# Shaping a minibinder against a bacterial protein-tyrosine-phosphatase

Target, a bacterial protein-tyrosine-phosphatase: MTEKKHRILFVCMGNICRSPTAEGLLIEKVNAENTSLKYEIDSCGTHDYHLGHPPDARSQEAAAQRGIDLSDLRSRKIRSSDFEYFDLILVMDNLNRENLMHLCPDDHKYKIKLMLDYLPGHSLDEVPDPYYGGDRGFEEVLDILEEAIEALYEDLC

Starting binder, 74 residues: NFEREFAMRLLEKKERQALAIIEGSPRAPEFRARLRALVEKYERLIEEQEESYEGIFFAIEEDFHEFAREVHAN

A model of the two together, with the target as the first chain:
């Protein structure tokens, strides 16, 4: 059945660095594969310090160097309706997971997975906070998420 | 109290991340002392909160990101 959509939500704490980057990467992947009609892709934060803010300028710059435009994305906080609406909810780290597991109704908790669960051989099990990576922090996040999004796409197909 | 426990786990994670980047600095002893003071500040604020931790979450994020920036710059 070619009309079934995959509804995918990416989540980090503030929704200005890691989760919008993952959103932009998957959007670019599905566009390049001509499968965009099969997907609904969004991102949000567990907390909303930056409501309506665009992604961090450094995240936007790193993504733009790879041809990915994040400039139209705006931060939002997770909503209770998201747990029912989305089929897969991908969190960047274990603190994100703990927060969402606290909020999520029991019958939807199975949808919540770590982003890097799609890379089981990888040395990291969380997508790092780019602020701690120095000059390369934002590039490292892009590298890791590109690999994880490729694996995610292959699993969904 | 979930919010209190989450705030403490966030603080612990930020401390670990900060310690990791301090390790490569010739100023590591100075930065460790400043980090300890910063952690103690937020441990006290978390302990004193009664109802809402949202302002503390934001302040932790801002202060620790600024600390990380200072360590990387030196």
């Amino acid at each position: 059945m070619t009309e079934k959509k995959h509804r995918i939500l990416f989540v980090c704490m503030g929704n200005i660095c890691r989760s919008p980057t993952a959103e932009g990467l998957l959007i670019e992947k599905v566009n390049a594969e001509n499968t965009s009609l099969k997907y609904e892709i969004d991102s949000c934060g567990t907390h909303d310090y930056h409501l309506g803010h665009p992604p961090d300028a450094r995240s936007q710059e790193a993504a733009a160097q790879r041809g990915i435009d994040l400039s139209d994305l705006r931060s939002r906080k997770i909503r209770s309706s998201d747990f029912e609406y989305f089929d897969l909810i991908l969190v960047m780290d274990n603190l994100n997971r703990e927060n969402l597991m606290h909020l999520c109704p029991d019958d939807h908790k199975y949808k919540i997975k770590l982003m890097l669960d799609y890379l089981p051989g990888h040395s990291l099990d969380e997508v790092p906070d780019p602020y701690y990576g120095g000059d390369r922090g934002f590039e490292e996040v892009l590298d890791i998420l590109e690999e994880a999004i490729e694996a995610l796409y292959e699993d969904l197909c | 109290n979930f919010e209190r426990e989450f705030a403490m786990r966030l603080l612990e994670k930020k401390e670990r991340q900060a310690l990791a980047i301090i390790e490569g600095s010739p100023r590591a002893p100075e930065f460790r002392a400043r980090l300890r003071a910063l952690v103690e500040k937020y441990e006290r604020l978390i302990e004193e909160q009664e109802e809402s931790y949202e302002g503390i979450f934001f302040a932790i994020e801002e202060d620790f990101h600024e600390f990380a920036r200072e360590v990387h710059a030196n």

Binder helix 1 runs from target His102 past Leu95 to Tyr132, while helix 3 lies across the target loops carrying Met13, His47, Tyr49 and Asp129. All structures and binding effects here come from computation rather than experiment. Each step mutates the running best, initially the starting binder.

## Helices 1 and 3 around target Tyr132

Step 1. Would you expect R9L+A18D+F57Y to help the binder engage the target?

Prediction: No, engagement seems unaffected. In helix 1, Leu9 gives up arginine's salt bridge to target Glu98 and only grazes Leu95, while Asp18 rests more fully on target Tyr132 than alanine does. In helix 3, Tyr57 keeps target His47 and Tyr49 but loses Met13. Gains and losses may cancel, and the starting binder stays.

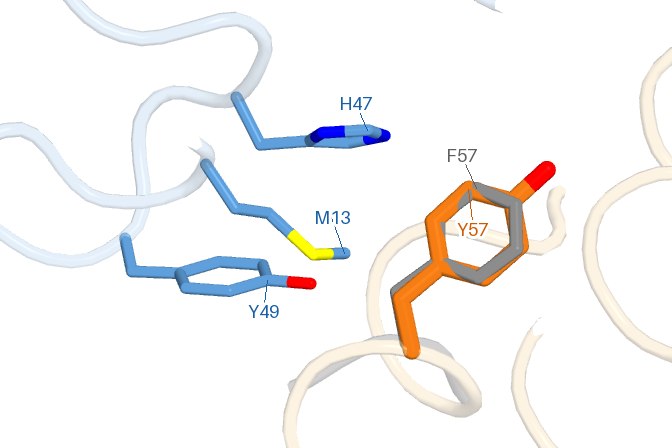
F57Y beside target Met13, His47 and Tyr49, with the old side chain gray, the new one orange and target residues blue. Dashes in these pictures mark polar contacts in a single prediction; only those that persist from model to model count as bonds in the text.

Step 2. Does I21V+F57Q+H72F damage binding?

Prediction: It doesn't; modelled binding improves. The smaller Val21 still touches target Tyr132. Gln57 trades aromatic packing for a hydrogen bond to target His47. Phe72 forfeits histidine's hydrogen bonds to the backbone of target Tyr132 and Gly134, but packs against both residues. No mutation can be credited alone, and all three enter the running best.

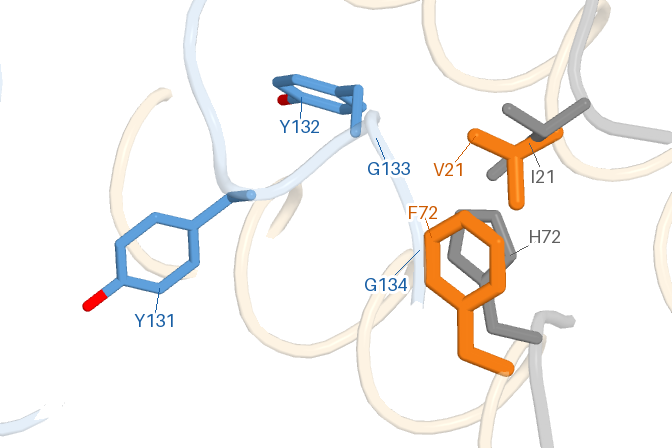
H72F and I21V near target Tyr131, Tyr132, Gly133 and Gly134.

Step 3. In which direction, if any, does A18Y move binding?

Prediction: Sharply downward. Tyr18 presses on target Tyr132, which alanine only brushes. Binder His65 and Ala68 lose that ring, and His65 also loses its hydrogen bond to target Asp129. Since the smaller aspartate is tolerated in step 1's combination, crowding is a likely cause. Ala18 stays.

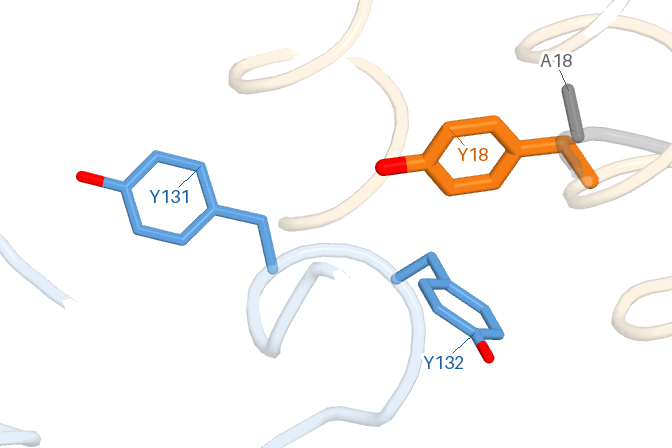
A18Y beside target Tyr131 and Tyr132.

## The start of helix 1 and the middle of helix 3

Step 4. Is F2N predicted to strengthen or weaken binding?

Prediction: It should weaken it greatly. Binder Phe2 lies against target His102, whereas Asn2 hardly reaches it, and the binder shifts position. A broad hydrophobic ring probably anchors this end better than a short amide, so Phe2 stays.

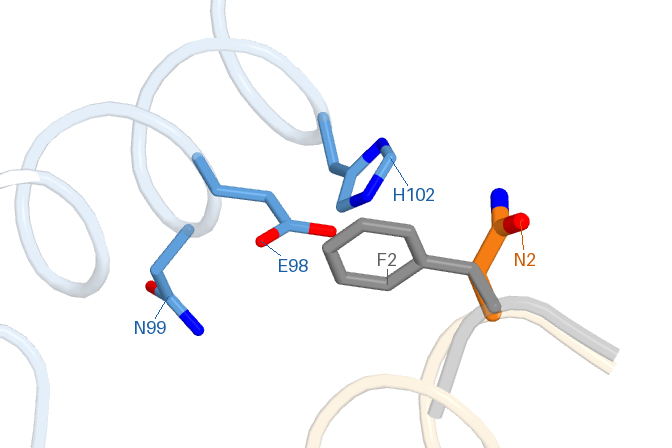
F2N near target Glu98, Asn99 and His102.

Step 5. Would you expect F2M+R9I+E61K to help engagement?

Prediction: No, it should hinder it severely. The mutations remove the ring facing target His102, the charge paired with Glu98, and an acid that sits on Met13 near the like-charged Asp129. No reliable binding arrangement emerges, so the new contacts are unknown and the blame cannot be divided. None is kept.

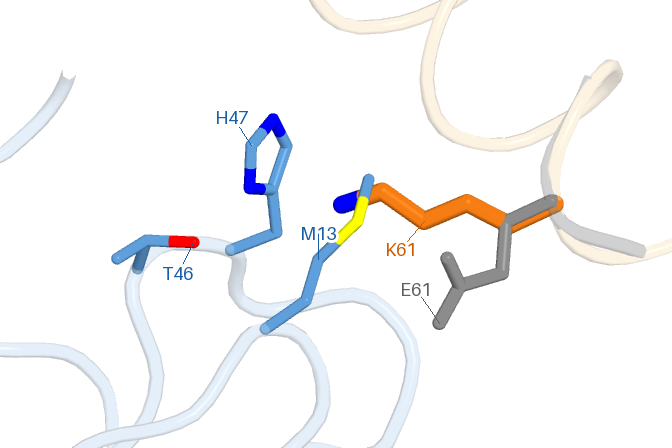
E61K near target Met13, Thr46 and His47, with the variant laid onto the earlier design's pose.

Step 6. Does F6N+F58Y+H65F damage binding?

Prediction: It does; computed binding suffers badly. Originally, binder Phe6 covers target Leu95 and Asn99, Phe58 meets target Tyr49 and His50, and His65 hydrogen-bonds to target Asp129. The variant cannot be placed with confidence, leaving each mutation's share unclear, and is dropped.

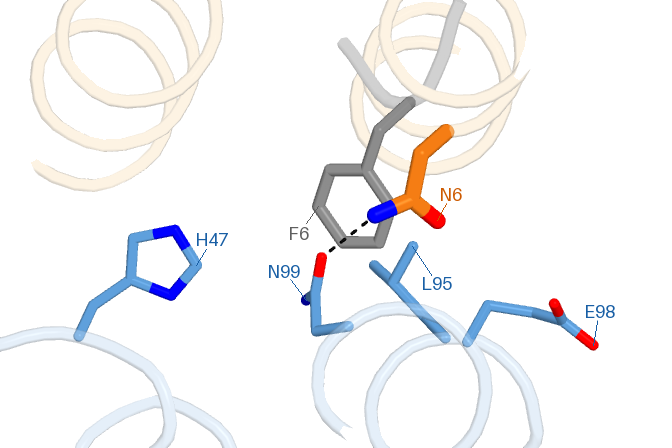
F6N near target His47, Leu95, Glu98 and Asn99.

Step 7. Which way, if any, does H65F alone move binding?

Prediction: Steeply downward. Binder His65 nestles among target Asp129, Tyr131 and Tyr132, while Phe65 retains only Tyr131. Phenylalanine cannot hydrogen-bond to the aspartate, which plausibly explains the loss and could account for much of step 6. His65 stays.

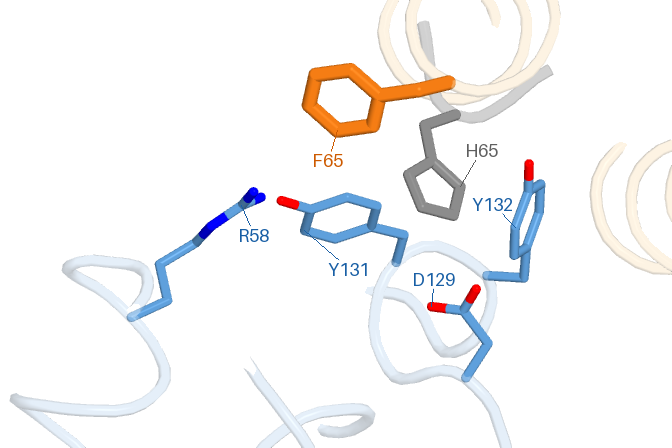
H65F among target Arg58, Asp129, Tyr131 and Tyr132.

## The target's loops and the surrounding binder surface

Step 8. Is R69E predicted to strengthen or weaken binding?

Prediction: It should strengthen it. Arg69, in binder helix 3, has no lasting partner on the target. Glu69 forms a salt bridge with target Arg58 and leans on Tyr131, so reversing the charge appears to suit this positive patch. R69E joins the running best.

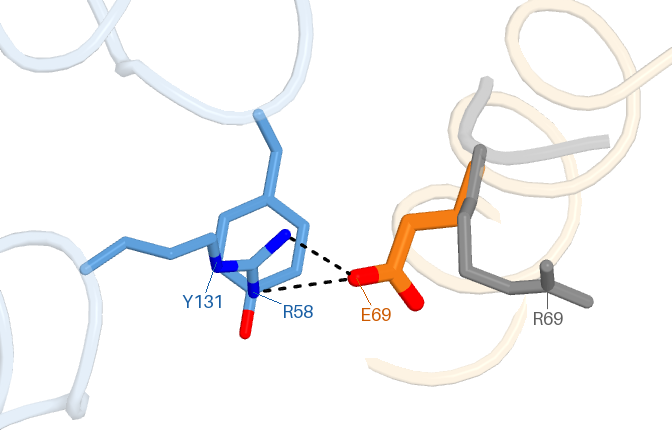
R69E beside target Arg58 and Tyr131.

Step 9. Would you expect K14R+E54D+Q57R to help engagement?

Prediction: No, it should hinder it greatly. Arg14 retains lysine's contacts with target Asp129 and Tyr132, and Arg57 still hydrogen-bonds to target His47. The shorter Asp54 loses glutamate's packing on His47 and salt bridge to target Lys77, merely skimming Tyr49. Binder His65 also lets go of Asp129. Lost reach may matter, but no mutation is isolated, and none is kept.

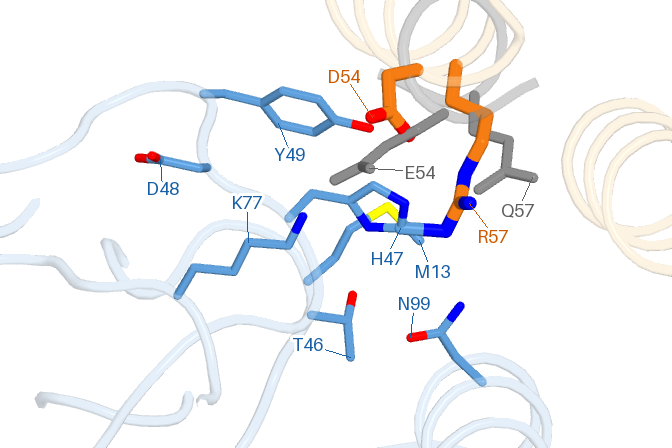
E54D and Q57R near target His47, Asp48, Tyr49 and Lys77.

Step 10. Does K14H damage binding?

Prediction: It doesn't; modelled binding improves. In helix 1, Lys14 forms a salt bridge with target Asp129 and packs on Tyr132. His14 surrenders the bridge but adds a hydrogen bond to Tyr132 while still lying against it. A compact polar ring seems to fit better than a long cation, and K14H is carried forward.

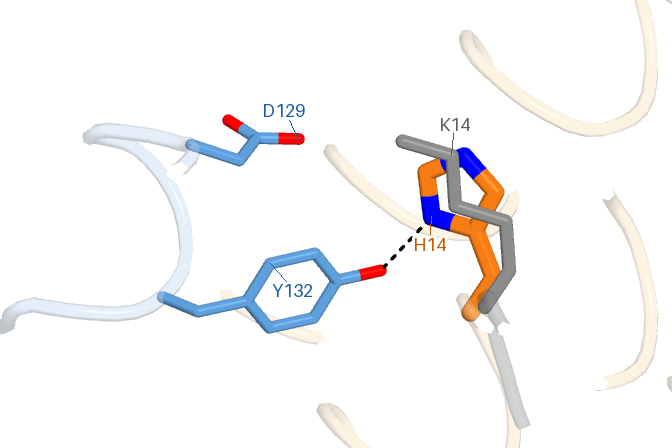
K14H beside target Asp129 and Tyr132.

Step 11. In which direction, if any, does Y42F move binding?

Prediction: Neither direction. Position 42, in binder helix 2, has no steady target contact with or without its hydroxyl. Packing changes elsewhere have little net effect, and Tyr42 stays.

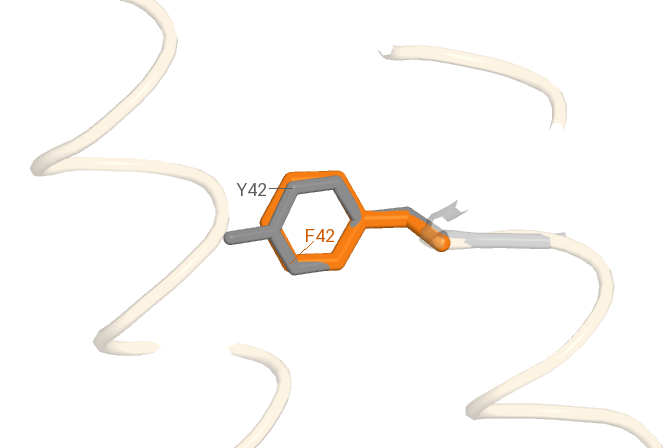
Y42F, with no target residue close enough to draw.

Step 12. Is D63Q predicted to strengthen or weaken binding?

Prediction: Neither; it stays about the same. Although position 63 lies in helix 3, neither the acid nor the amide engages the target, so the charge probably matters little. Asp63 stays.

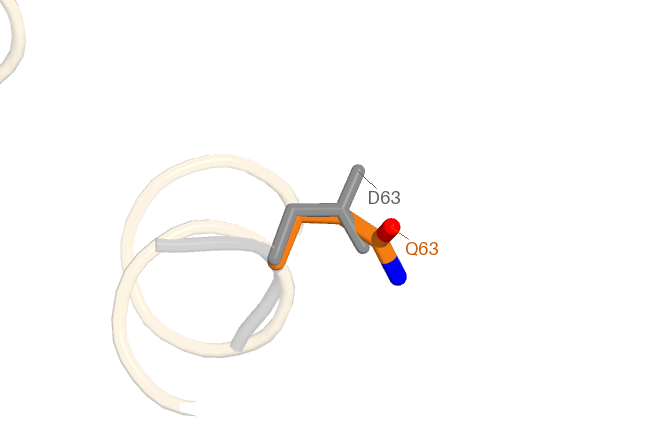
D63Q, with no target residue within drawing range.

## Around target Asp129, Leu95 and His50

Step 13. Would you expect H14R to help engagement?

Prediction: No, it should hinder it. Arg14 restores the salt bridge to target Asp129 but loses the hydrogen bond to Tyr132. Among other rearrangements, binder Leu10 leaves target Leu95. As in step 10, bonding to the tyrosine appears preferable to pairing with the acid, and His14 stays.

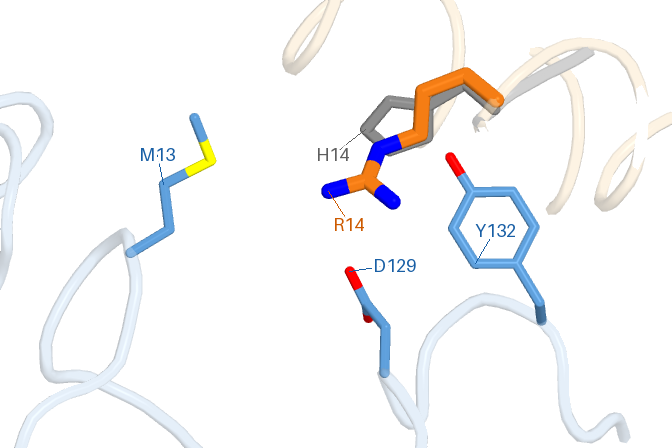
H14R near target Met13, Asp129 and Tyr132.

Step 14. Does K13N+Q17N+E61V damage binding?

Prediction: It doesn't; computed binding holds steady. Asn13 loses lysine's salt bridges to target Asp93 and Glu126 but still touches Leu95. Asn17 keeps target Tyr132, and Val61 keeps target Met13, while binder Leu10 slips off Leu95. Compensation among the mutations is possible but untested, and the running best is unchanged.

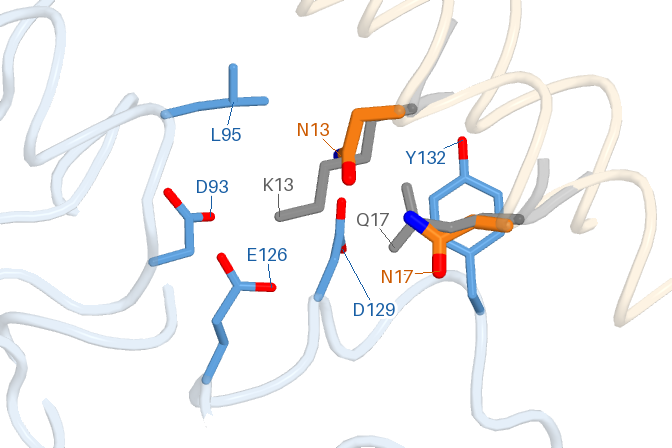
K13N and Q17N near target Asp93, Leu95, Glu126, Asp129 and Tyr132.

Step 15. Which way, if any, does H65N move binding?

Prediction: Downward. Like Phe65, Asn65 touches only target Tyr131, losing Tyr132 and the hydrogen bond to Asp129. Neither polarity nor a ring alone seems sufficient, so His65, which offers both, stays.

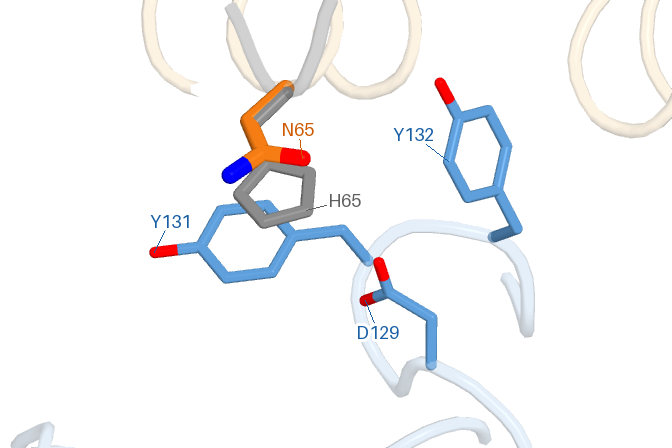
H65N beside target Asp129, Tyr131 and Tyr132.

Step 16. Is E62D predicted to strengthen or weaken binding?

Prediction: Neither; little changes. Binder Glu62 only grazes target His50, and the shorter aspartate has no steady partner. That marginal contact seems dispensable, and the mutation is not kept.

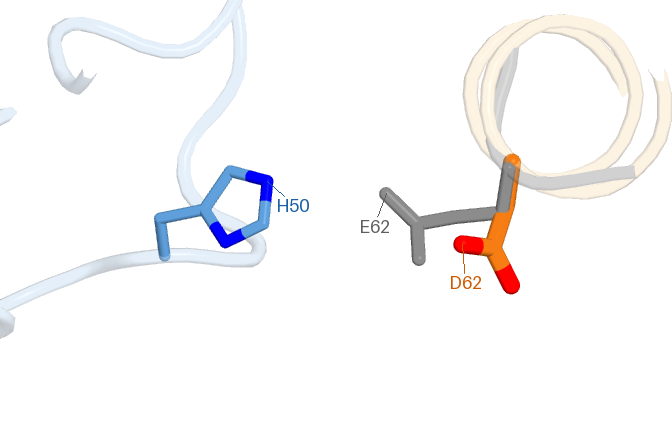
E62D near target His50.

Step 17. Would you expect K13I to help engagement?

Prediction: No, it should hinder it. Ile13 retains target Leu95 but cannot pair with Asp93 and Glu126, and binder Leu10 loses Leu95. Step 14 tolerates these same losses, so contacts alone don't explain the result. A branched hydrocarbon may suit this acidic patch less than asparagine, or the companion mutations there may compensate. Lys13 stays.

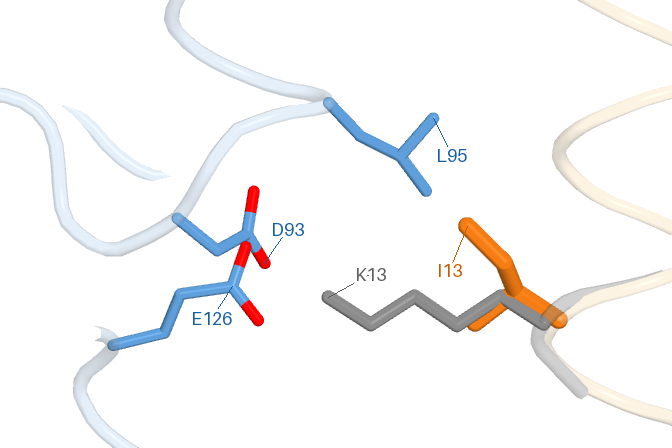
K13I near target Asp93, Leu95 and Glu126.

## The whole interface

The best design carries K14H+I21V+F57Q+R69E+H72F and is predicted to bind far better than the start, with a confidently modelled interface.

Final binder: NFEREFAMRLLEKHERQALAVIEGSPRAPEFRARLRALVEKYERLIEEQEESYEGIQFAIEEDFHEFAEEVFAN

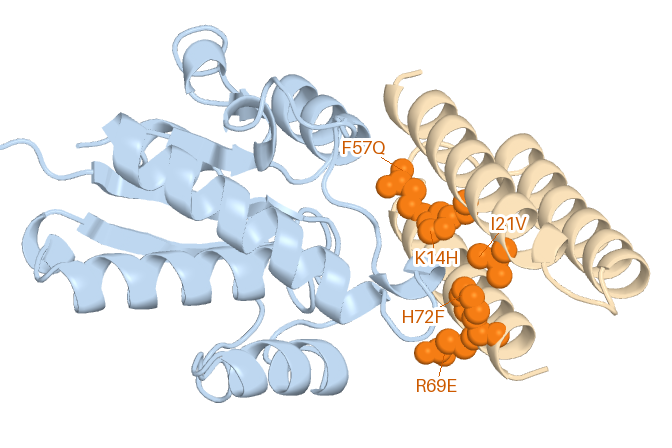
The final complex, with the target pale blue, the binder pale orange and side chains that differ from the start as orange spheres.

Along helix 1, the predictions favor an aromatic ring at position 2 against target His102, histidine at 14 to hydrogen-bond with target Tyr132, and a small residue at 18. They prefer lysine to isoleucine at 13, beside target Asp93 and Glu126. Binder Phe6 and Leu10 cover target Leu95, though neither is tested alone.

Along helix 3, they favor histidine at 65 for target Asp129 and its neighboring tyrosines, and glutamate at 69 for target Arg58. Binder Gln57 and Phe72, together with Val21 in helix 1, are supported only as a group. Binder Glu54 reaches target Lys77, and Phe58 meets target Tyr49 and His50, but their individual worth is untested.

The predictions argue against a short polar residue at binder position 2, a long cation at 14, a bulky ring at 18, and phenylalanine or asparagine at 65. The mutations tried at 42, 62 and 63 offer no expected gain.